Q: What is the target?

A: An RNA-binding S4 domain-containing protein from Bacteroidota, or possibly one domain of it.

Q: And the site?

A: Mainly a helical stretch near its C-terminus, with neighboring loops. All structures and binding changes here are computed predictions, not observations.

Q: The target sequence is: MRIDKYLWCVRLFKTRSLASNEVKNERVLIDDEPVKASRELKPGDEFTVKYHGYSRSFKVLDIPKSRVGAKLVPDLLEETTPADEIDKQEFLRMARSLQRDRGTGRPTKRERRDLDRLRGES

The starting binder is: MSSSSSSSSSASEERIEEYAKIFMKILFGKEAENLSEEQEEEVMAFFSRFSDEKLNELFEILIEVKEEEQ

Computed backbone of the complex, before any changes:
């Protein structure tokens, strides 16, 4: 099965077009190299999906015939994301959850100065 | 006789409070002071799991993500 179709079938992306675009934008890697959307996947293959600020790594357990319900995904796909990347994901997820209540902040330049000042003390 | 200090310990509580303030400013800007005490405590509890070095890394990522969203 093509990797772009597989990504959609296991619900990593909501649409096939979105899955194909992410592969085309070099956000899906095998052995640290971007793959073509037509790359065939088989059980035992490992791949990484790059997100905004973190990545997720996966191992193919099985190939579905079509898009499956969320309850079946664990039978097809195992997440192998390193703990370091999981920390990034959890941190960004917490930030997004808090912002959902209040809207978005704006200034990041002052916050960089504050962070740099704090780092200079460590 | 020298007192030994653990270099593997998490960030100090004072530094965690400063990280939390910066975090809130990044997320909410001018409105950072409107957060509940419970939300602030949740953020501080999360940050207490990490060293200063790890927190610095996570904050670099957050700033980059927020800049790209704008």
């Amino acid at each position: 099965m093509r990797i772009d179709k597989y990504l959609w079938c296991v619900r990593l992306f909501k649409t096939r077009s979105l899955a194909s675009n992410e592969v085309k934008n070099e956000r899906v890697l095998i052995d640290d190299e971007p793959v073509k959307a037509s790359r065939e996947l088989k059980p035992g293959d490992e791949f990484t999906v790059k997100y905004h600020g973190y990545s997720r790594s996966f191992k193919v357990l099985d190939i579905p015939k079509s898009r499956v319900g969320a309850k079946l995904v664990p039978d097809l796909l195992e997440e192998t994301t390193p703990a370091d990347e999981i920390d990034k994901q959890e941190f960004l997820r917490m930030a997004r959850s808090l912002q959902r209540d209040r809207g978005t902040g704006r200034p990041t330049k002052r916050e960089r100065r504050d962070l740099d000042r704090l780092r200079g003390e460590s | 006789m020298s007192s030994s200090s653990s270099s593997s310990s998490s960030a100090s509580e004072e530094r965690i409070e400063e990280y939390a303030k910066i975090f809130m400013k990044i997320l909410f800007g001018k409105e950072a002071e409107n957060l509940s005490e419970e939300q602030e405590e949740e953020v501080m509890a999360f940050f207490s799991r990490f060293s200063d070095e790890k927190l610095n890394e996570l904050f670099e990522i957050l700033i980059e993500v927020k800049e790209e969203e704008q």

How do I tell their residues apart?

A: Mutations are always in the 70-residue binder, which has three helices. H52, G53 and everything numbered above 70 belong to the target.

Q: What does S8A+N56L+E64D do?

A: Predicted binding is improved, and this becomes the parent sequence. On helix 3, N56 meets only target R119, while leucine also reaches L115 and L118, plausibly a better match for that hydrophobic patch. D64 turns a faint contact with R112 into a salt bridge. Position 8 has no steady contact.

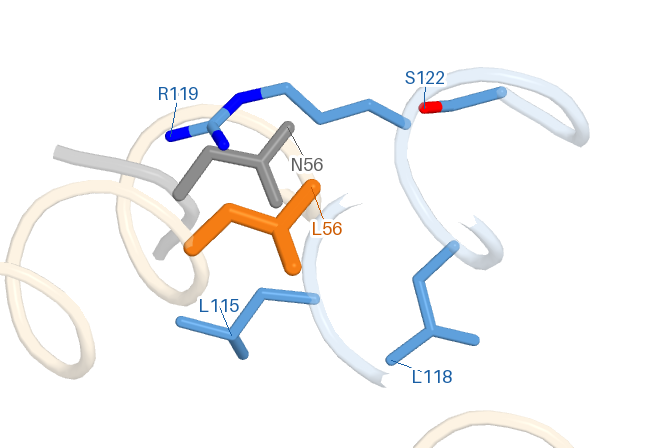
N56L beside target L115, L118, R119 and S122, with the old side chain gray, the new one orange and the target blue. Each close-up shows one of several predicted models, with close polar atoms joined by dashes; the text goes by what most predictions agree on, which may be fewer bonds.

Q: What about K25R+L35F+E60N+I63A?

A: Predicted affinity falls, so the parent stays. Alanine gives up I63's packing against target P107, E111, R112 and L115. N60 loses the salt bridge to R119, and R25 the one to D114, while F35 only grazes the target. Any of these losses could contribute.

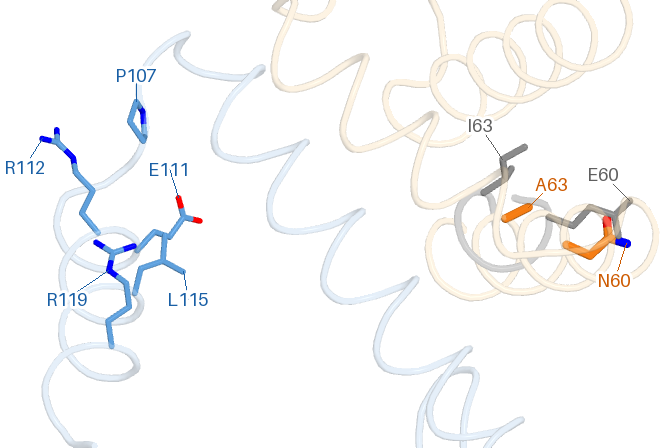
I63A and E60N near target P107, E111, R112, L115 and R119.

Q: And F46L+F59D+D64Q?

A: This is a large predicted loss, with no reliable pose. In the parent, F46 rests on target E90, F91 and M94, F59 on F91 and L115, and D64 pairs with R112. Placing aspartate among hydrophobic side chains may be especially costly.

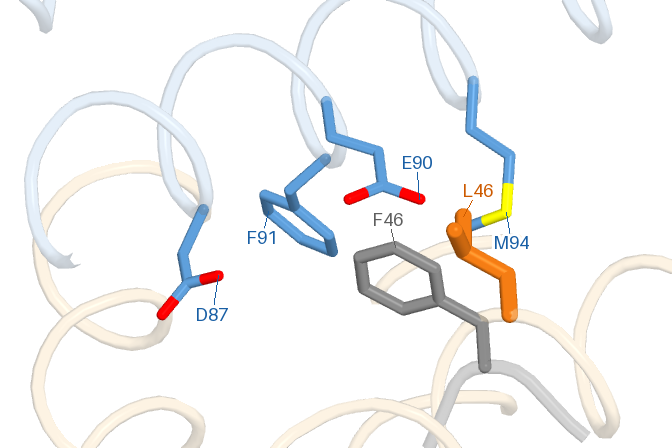
F46L, laid onto the parent's pose, near target D87, E90, F91 and M94.

Q: How does E42W+L58F+K66L fare?

A: The modelled interface improves, and all three carry forward. On helix 2, E42 hardly reaches target M94, whereas tryptophan lies against M94 and S97. F58 adds D87 to leucine's contacts with K88 and F91, and L66 keeps lysine's contact with P107. The broad rings probably cover more surface, though salt bridges also appear from binder E57 to K88 and E69 to R96.

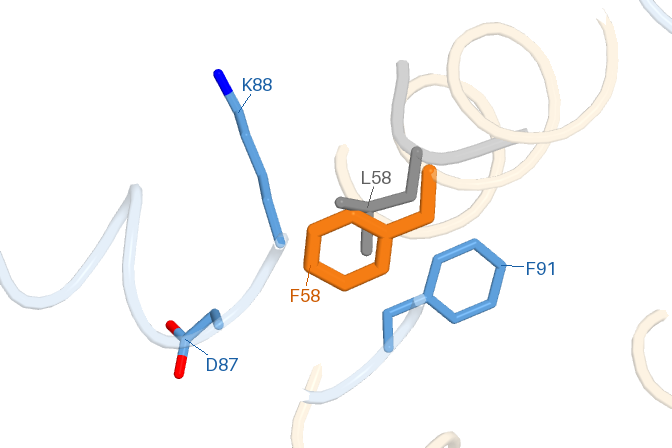
L58F beside target D87, K88 and F91.

Q: What happens with I22W+F46L+L56Q+E69F?

A: Predicted binding is sharply reduced, and the binder's placement is uncertain. Tryptophan may be too bulky where I22 meets target L118. The round also shrinks F46, makes position 56 polar and removes the charge that pairs with R96, so the cause is unresolved.

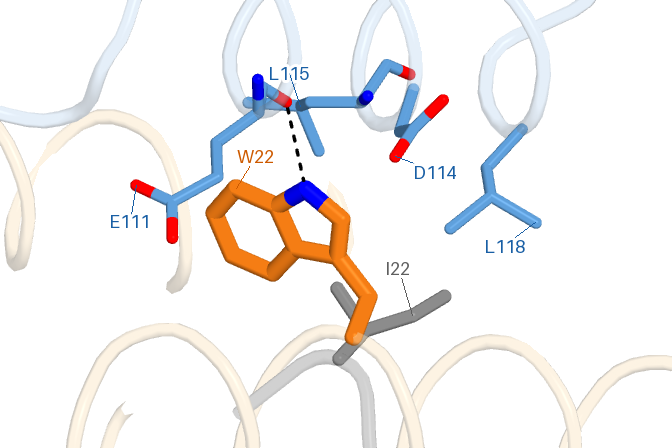
I22W near target E111, D114, L115 and L118.

Q: And F50I+L56E+I63L?

A: The combination is computed to be highly unfavorable. E56 gains a salt bridge to target R119 but leaves L118. L63 keeps P107 and R112 while losing E111 and L115, and I50 still touches D87. The added charge pair apparently cannot make up for the lost packing.

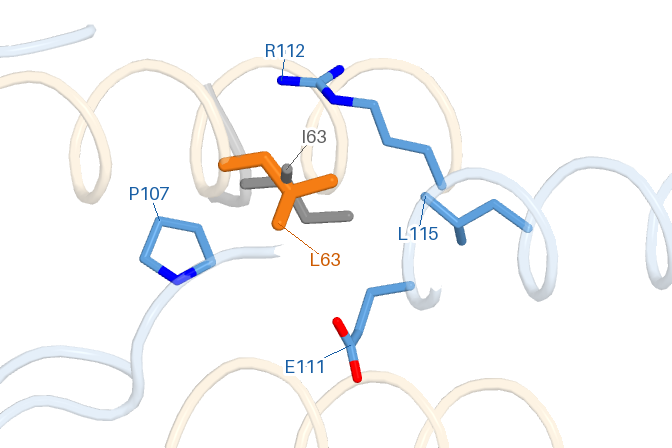
I63L beside target P107, E111, R112 and L115.

Q: What does L27F+L35V+F46L give?

A: Predicted affinity falls steeply, without a trustworthy pose. The parent's L27 nestles against target A95, L98 and Q99, where a ring may not fit; L35 only brushes L98. F46L has now appeared in three large predicted losses, which makes it suspect, although it never occurs alone.

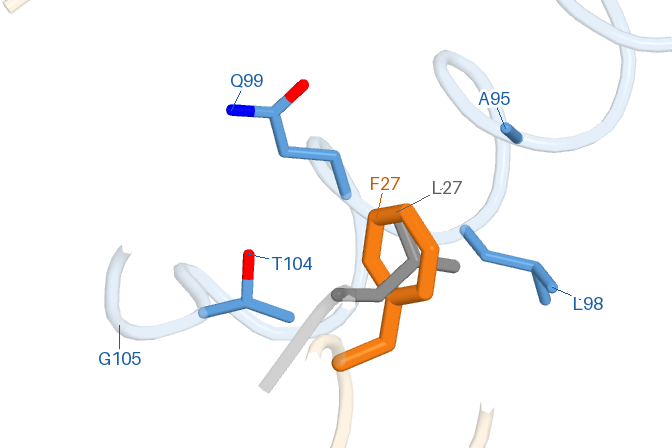
L27F near target A95, L98, Q99, T104 and G105.

Q: What about S3H+I22L+E33P+F59L?

A: It brings a predicted gain and becomes the parent sequence. On helix 1, I22 packs against target L118, while leucine spans E111, D114, L115 and L118, suggesting that its shape fits better. L59 keeps L115 but lets go of F91. Binder R15 gains a salt bridge to E121, and positions 3 and 33 make no lasting contact.

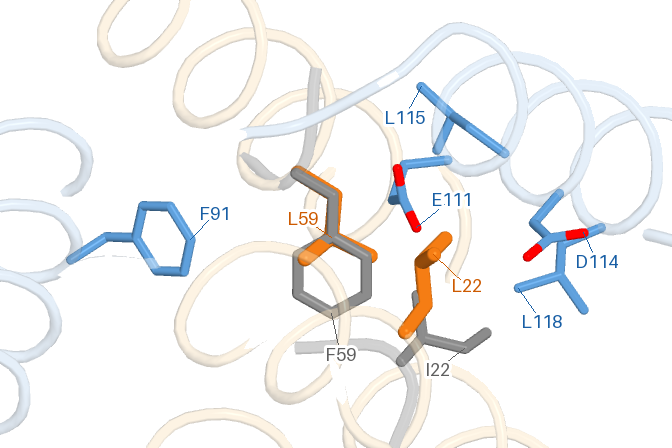
I22L and F59L with target F91, E111, D114, L115 and L118.

Q: How about K30E+W42R+L56I+D64E?

A: Predicted binding is essentially unchanged, so the parent is retained. R42 trades tryptophan's packing for a hydrogen bond to target S97. I56 holds L115 and R119 but not L118, E64 loses the R112 salt bridge, and E30 skims R110. These contacts do not readily explain the tie.

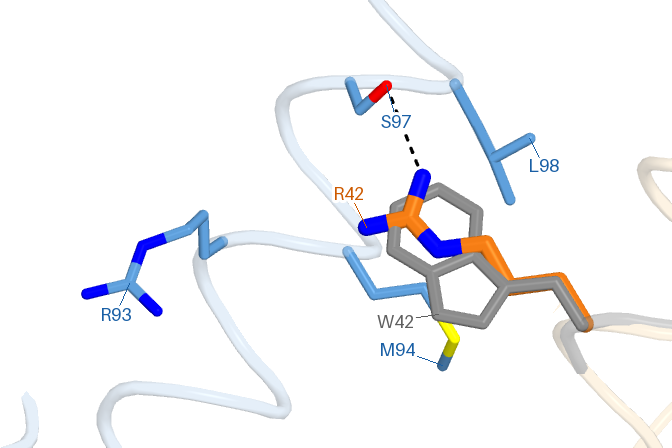
W42R near target R93, M94, S97 and L98.

Q: And V65T+E67D+E69N?

A: The modelled interface deteriorates. Near the end of helix 3, polar threonine only brushes target H52, against which valine packs, and N69 loses the salt bridge to R96. D67 keeps its pairing with R112, making the other two likelier causes.

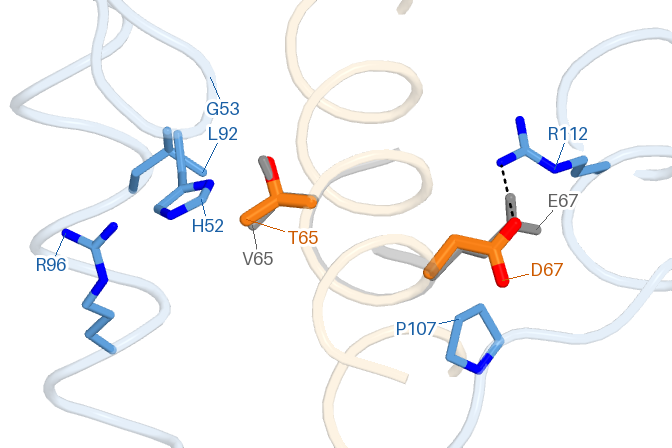
V65T and E67D near target H52, G53, L92, R96, P107 and R112.

Q: What comes of G29L+P33W+F50K?

A: A large predicted loss, despite new contacts. In the binder's loops, L29 presses on target G105 and R106, K50 replaces packing on D87 with a salt bridge, and W33 finds no steady partner. Binder L27 loses its backbone hydrogen bond to G105, and R49 its bridge to E90. Replacing the flexible glycine may distort that loop.

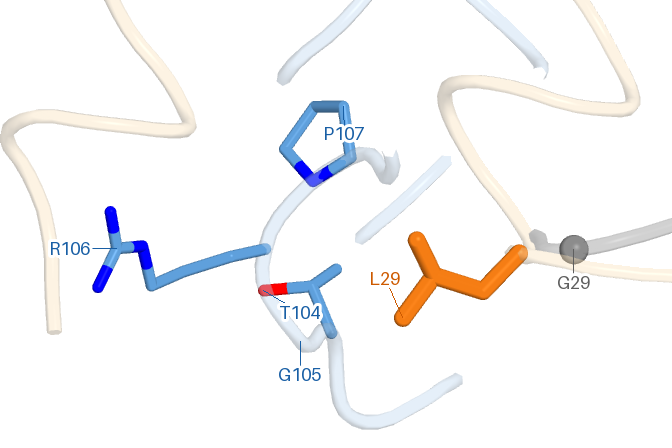
G29L beside target T104, G105, R106 and P107.

Q: What does F23L+F58W+E67L do?

A: Predicted binding is reduced. F23 sits against target F91, A95 and L98, which the smaller leucine scarcely reaches, probably leaving a gap. W58 contacts the same residues as phenylalanine, and L67 exchanges the R112 salt bridge for contact with P107.

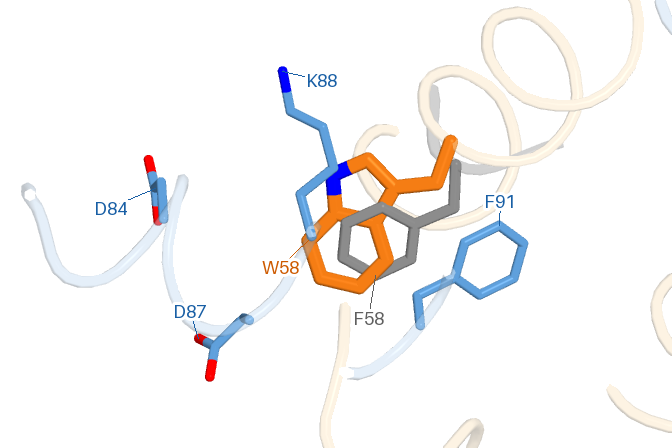
F58W beside target D84, D87, K88 and F91.

Q: And F28V+R49L+L59R?

A: Predicted affinity drops heavily, and no dependable pose emerges. In the parent, F28 covers target L98 and R102, R49 pairs with E90, and L59 meets L115. Arginine at 59, like aspartate earlier, would put charge against hydrophobic surface, though neither is tried alone.

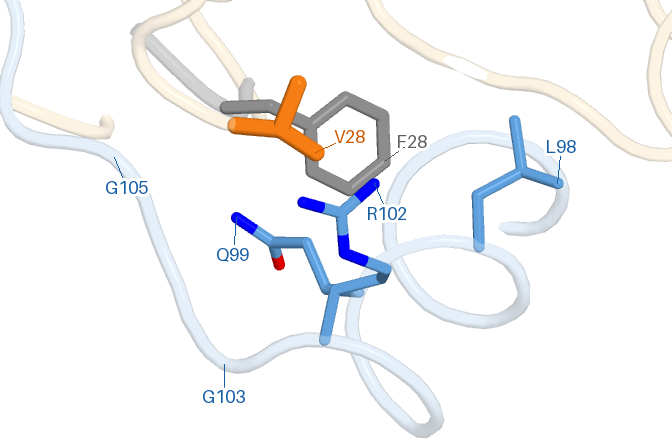
F28V, laid onto the parent's pose, near target L98, Q99, R102, G103 and G105.

Q: How does L59Y+E60W+D64E+E67D turn out?

A: It is computed to be very unfavorable, and the pose shifts. Y59 contacts target F91 instead of L115. W60 loses the salt bridge to R119, and both E64 and D67 disengage from R112. Since D67 keeps that bridge in an earlier round, the shift may be what breaks it here.

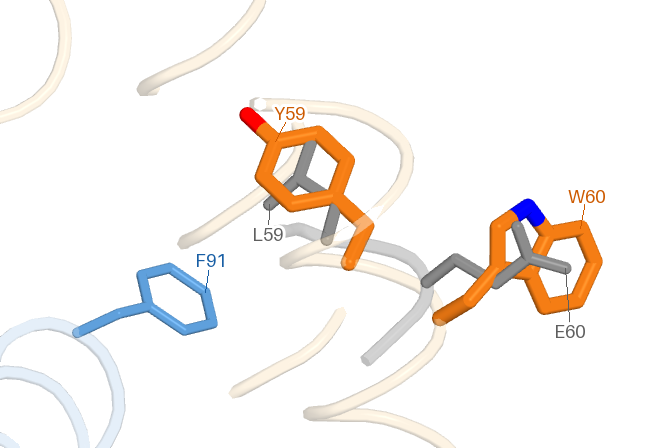
E60W and L59Y near target F91, with the parent laid onto the new pose.

Q: What about W42R+F58H+E68A?

A: The result is a predicted loss. R42 gives up tryptophan's contacts with target M94, S97 and L98, this time without a hydrogen bond in return, and A68 drops a faint contact with H52. H58 retains D87, K88 and F91, but its more polar ring may suit them less. W42R also occurs in the neutral round, so it is hard to blame alone.

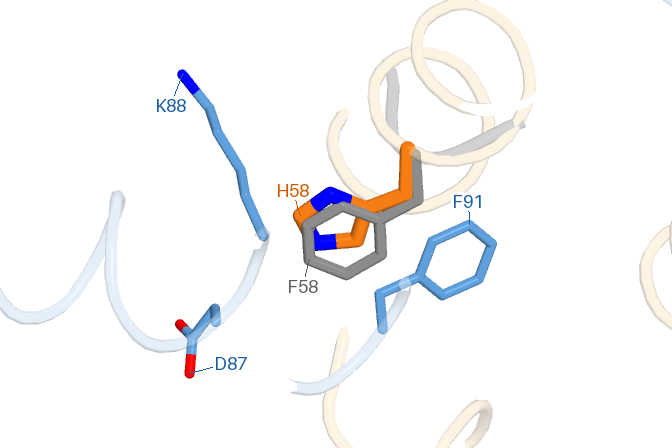
F58H beside target D87, K88 and F91.

Q: And L27I+V65F+E69R?

A: Predicted affinity falls. R69 replaces a salt bridge with a like charge beside target R96, probably causing repulsion. I27 keeps the backbone bond to G105 and adds one to Q99 but loses A95, while F65 meets H52 just as valine does.

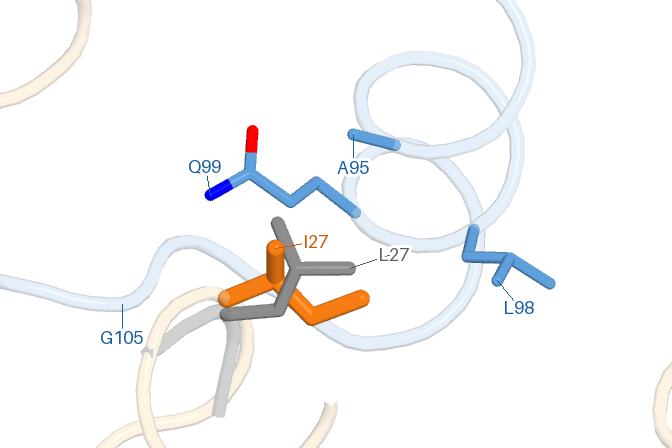
L27I beside target A95, L98, Q99 and G105.

Q: Which design is best overall?

A: The one combining S8A+N56L+E64D, E42W+L58F+K66L and S3H+I22L+E33P+F59L. Its predicted binding is greatly improved over the start, and its modelled interface is confident.

Its sequence is: MSHSSSSASSASEERIEEYAKLFMKILFGKEAPNLSEEQEEWVMAFFSRFSDEKLLEFLEILIDVLEEEQ

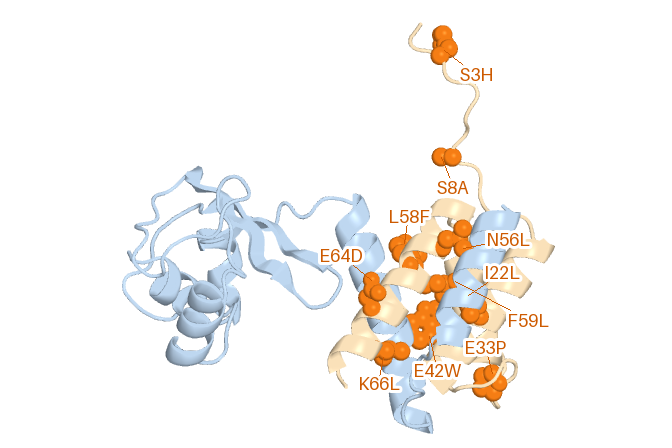
The final complex, with the target pale blue, the binder pale orange and side chains that differ from the start as orange spheres.

Q: What does this target want from a binder?

A: Mutations come in groups, so individual preferences are inferences. The predictions favor hydrophobic cover of two target patches. Around F91, M94, A95 and L98, that means phenylalanine at binder positions 23, 28, 46 and 58 and leucine at 27, with tryptophan at 42 useful but perhaps replaceable. Around L115 and L118, it means leucine at 22, 56 and 59, with isoleucine at 63 nearby.

At the edges, they favor complementary charges: binder E60, E67 and E69 facing target R119, R112 and R96, and binder R15 and R49 facing E121 and E90. They disfavor shrinking the central phenylalanines, putting charge at 56 or 59, adding bulk at 22, 27 or 29, and placing a positive residue opposite R96.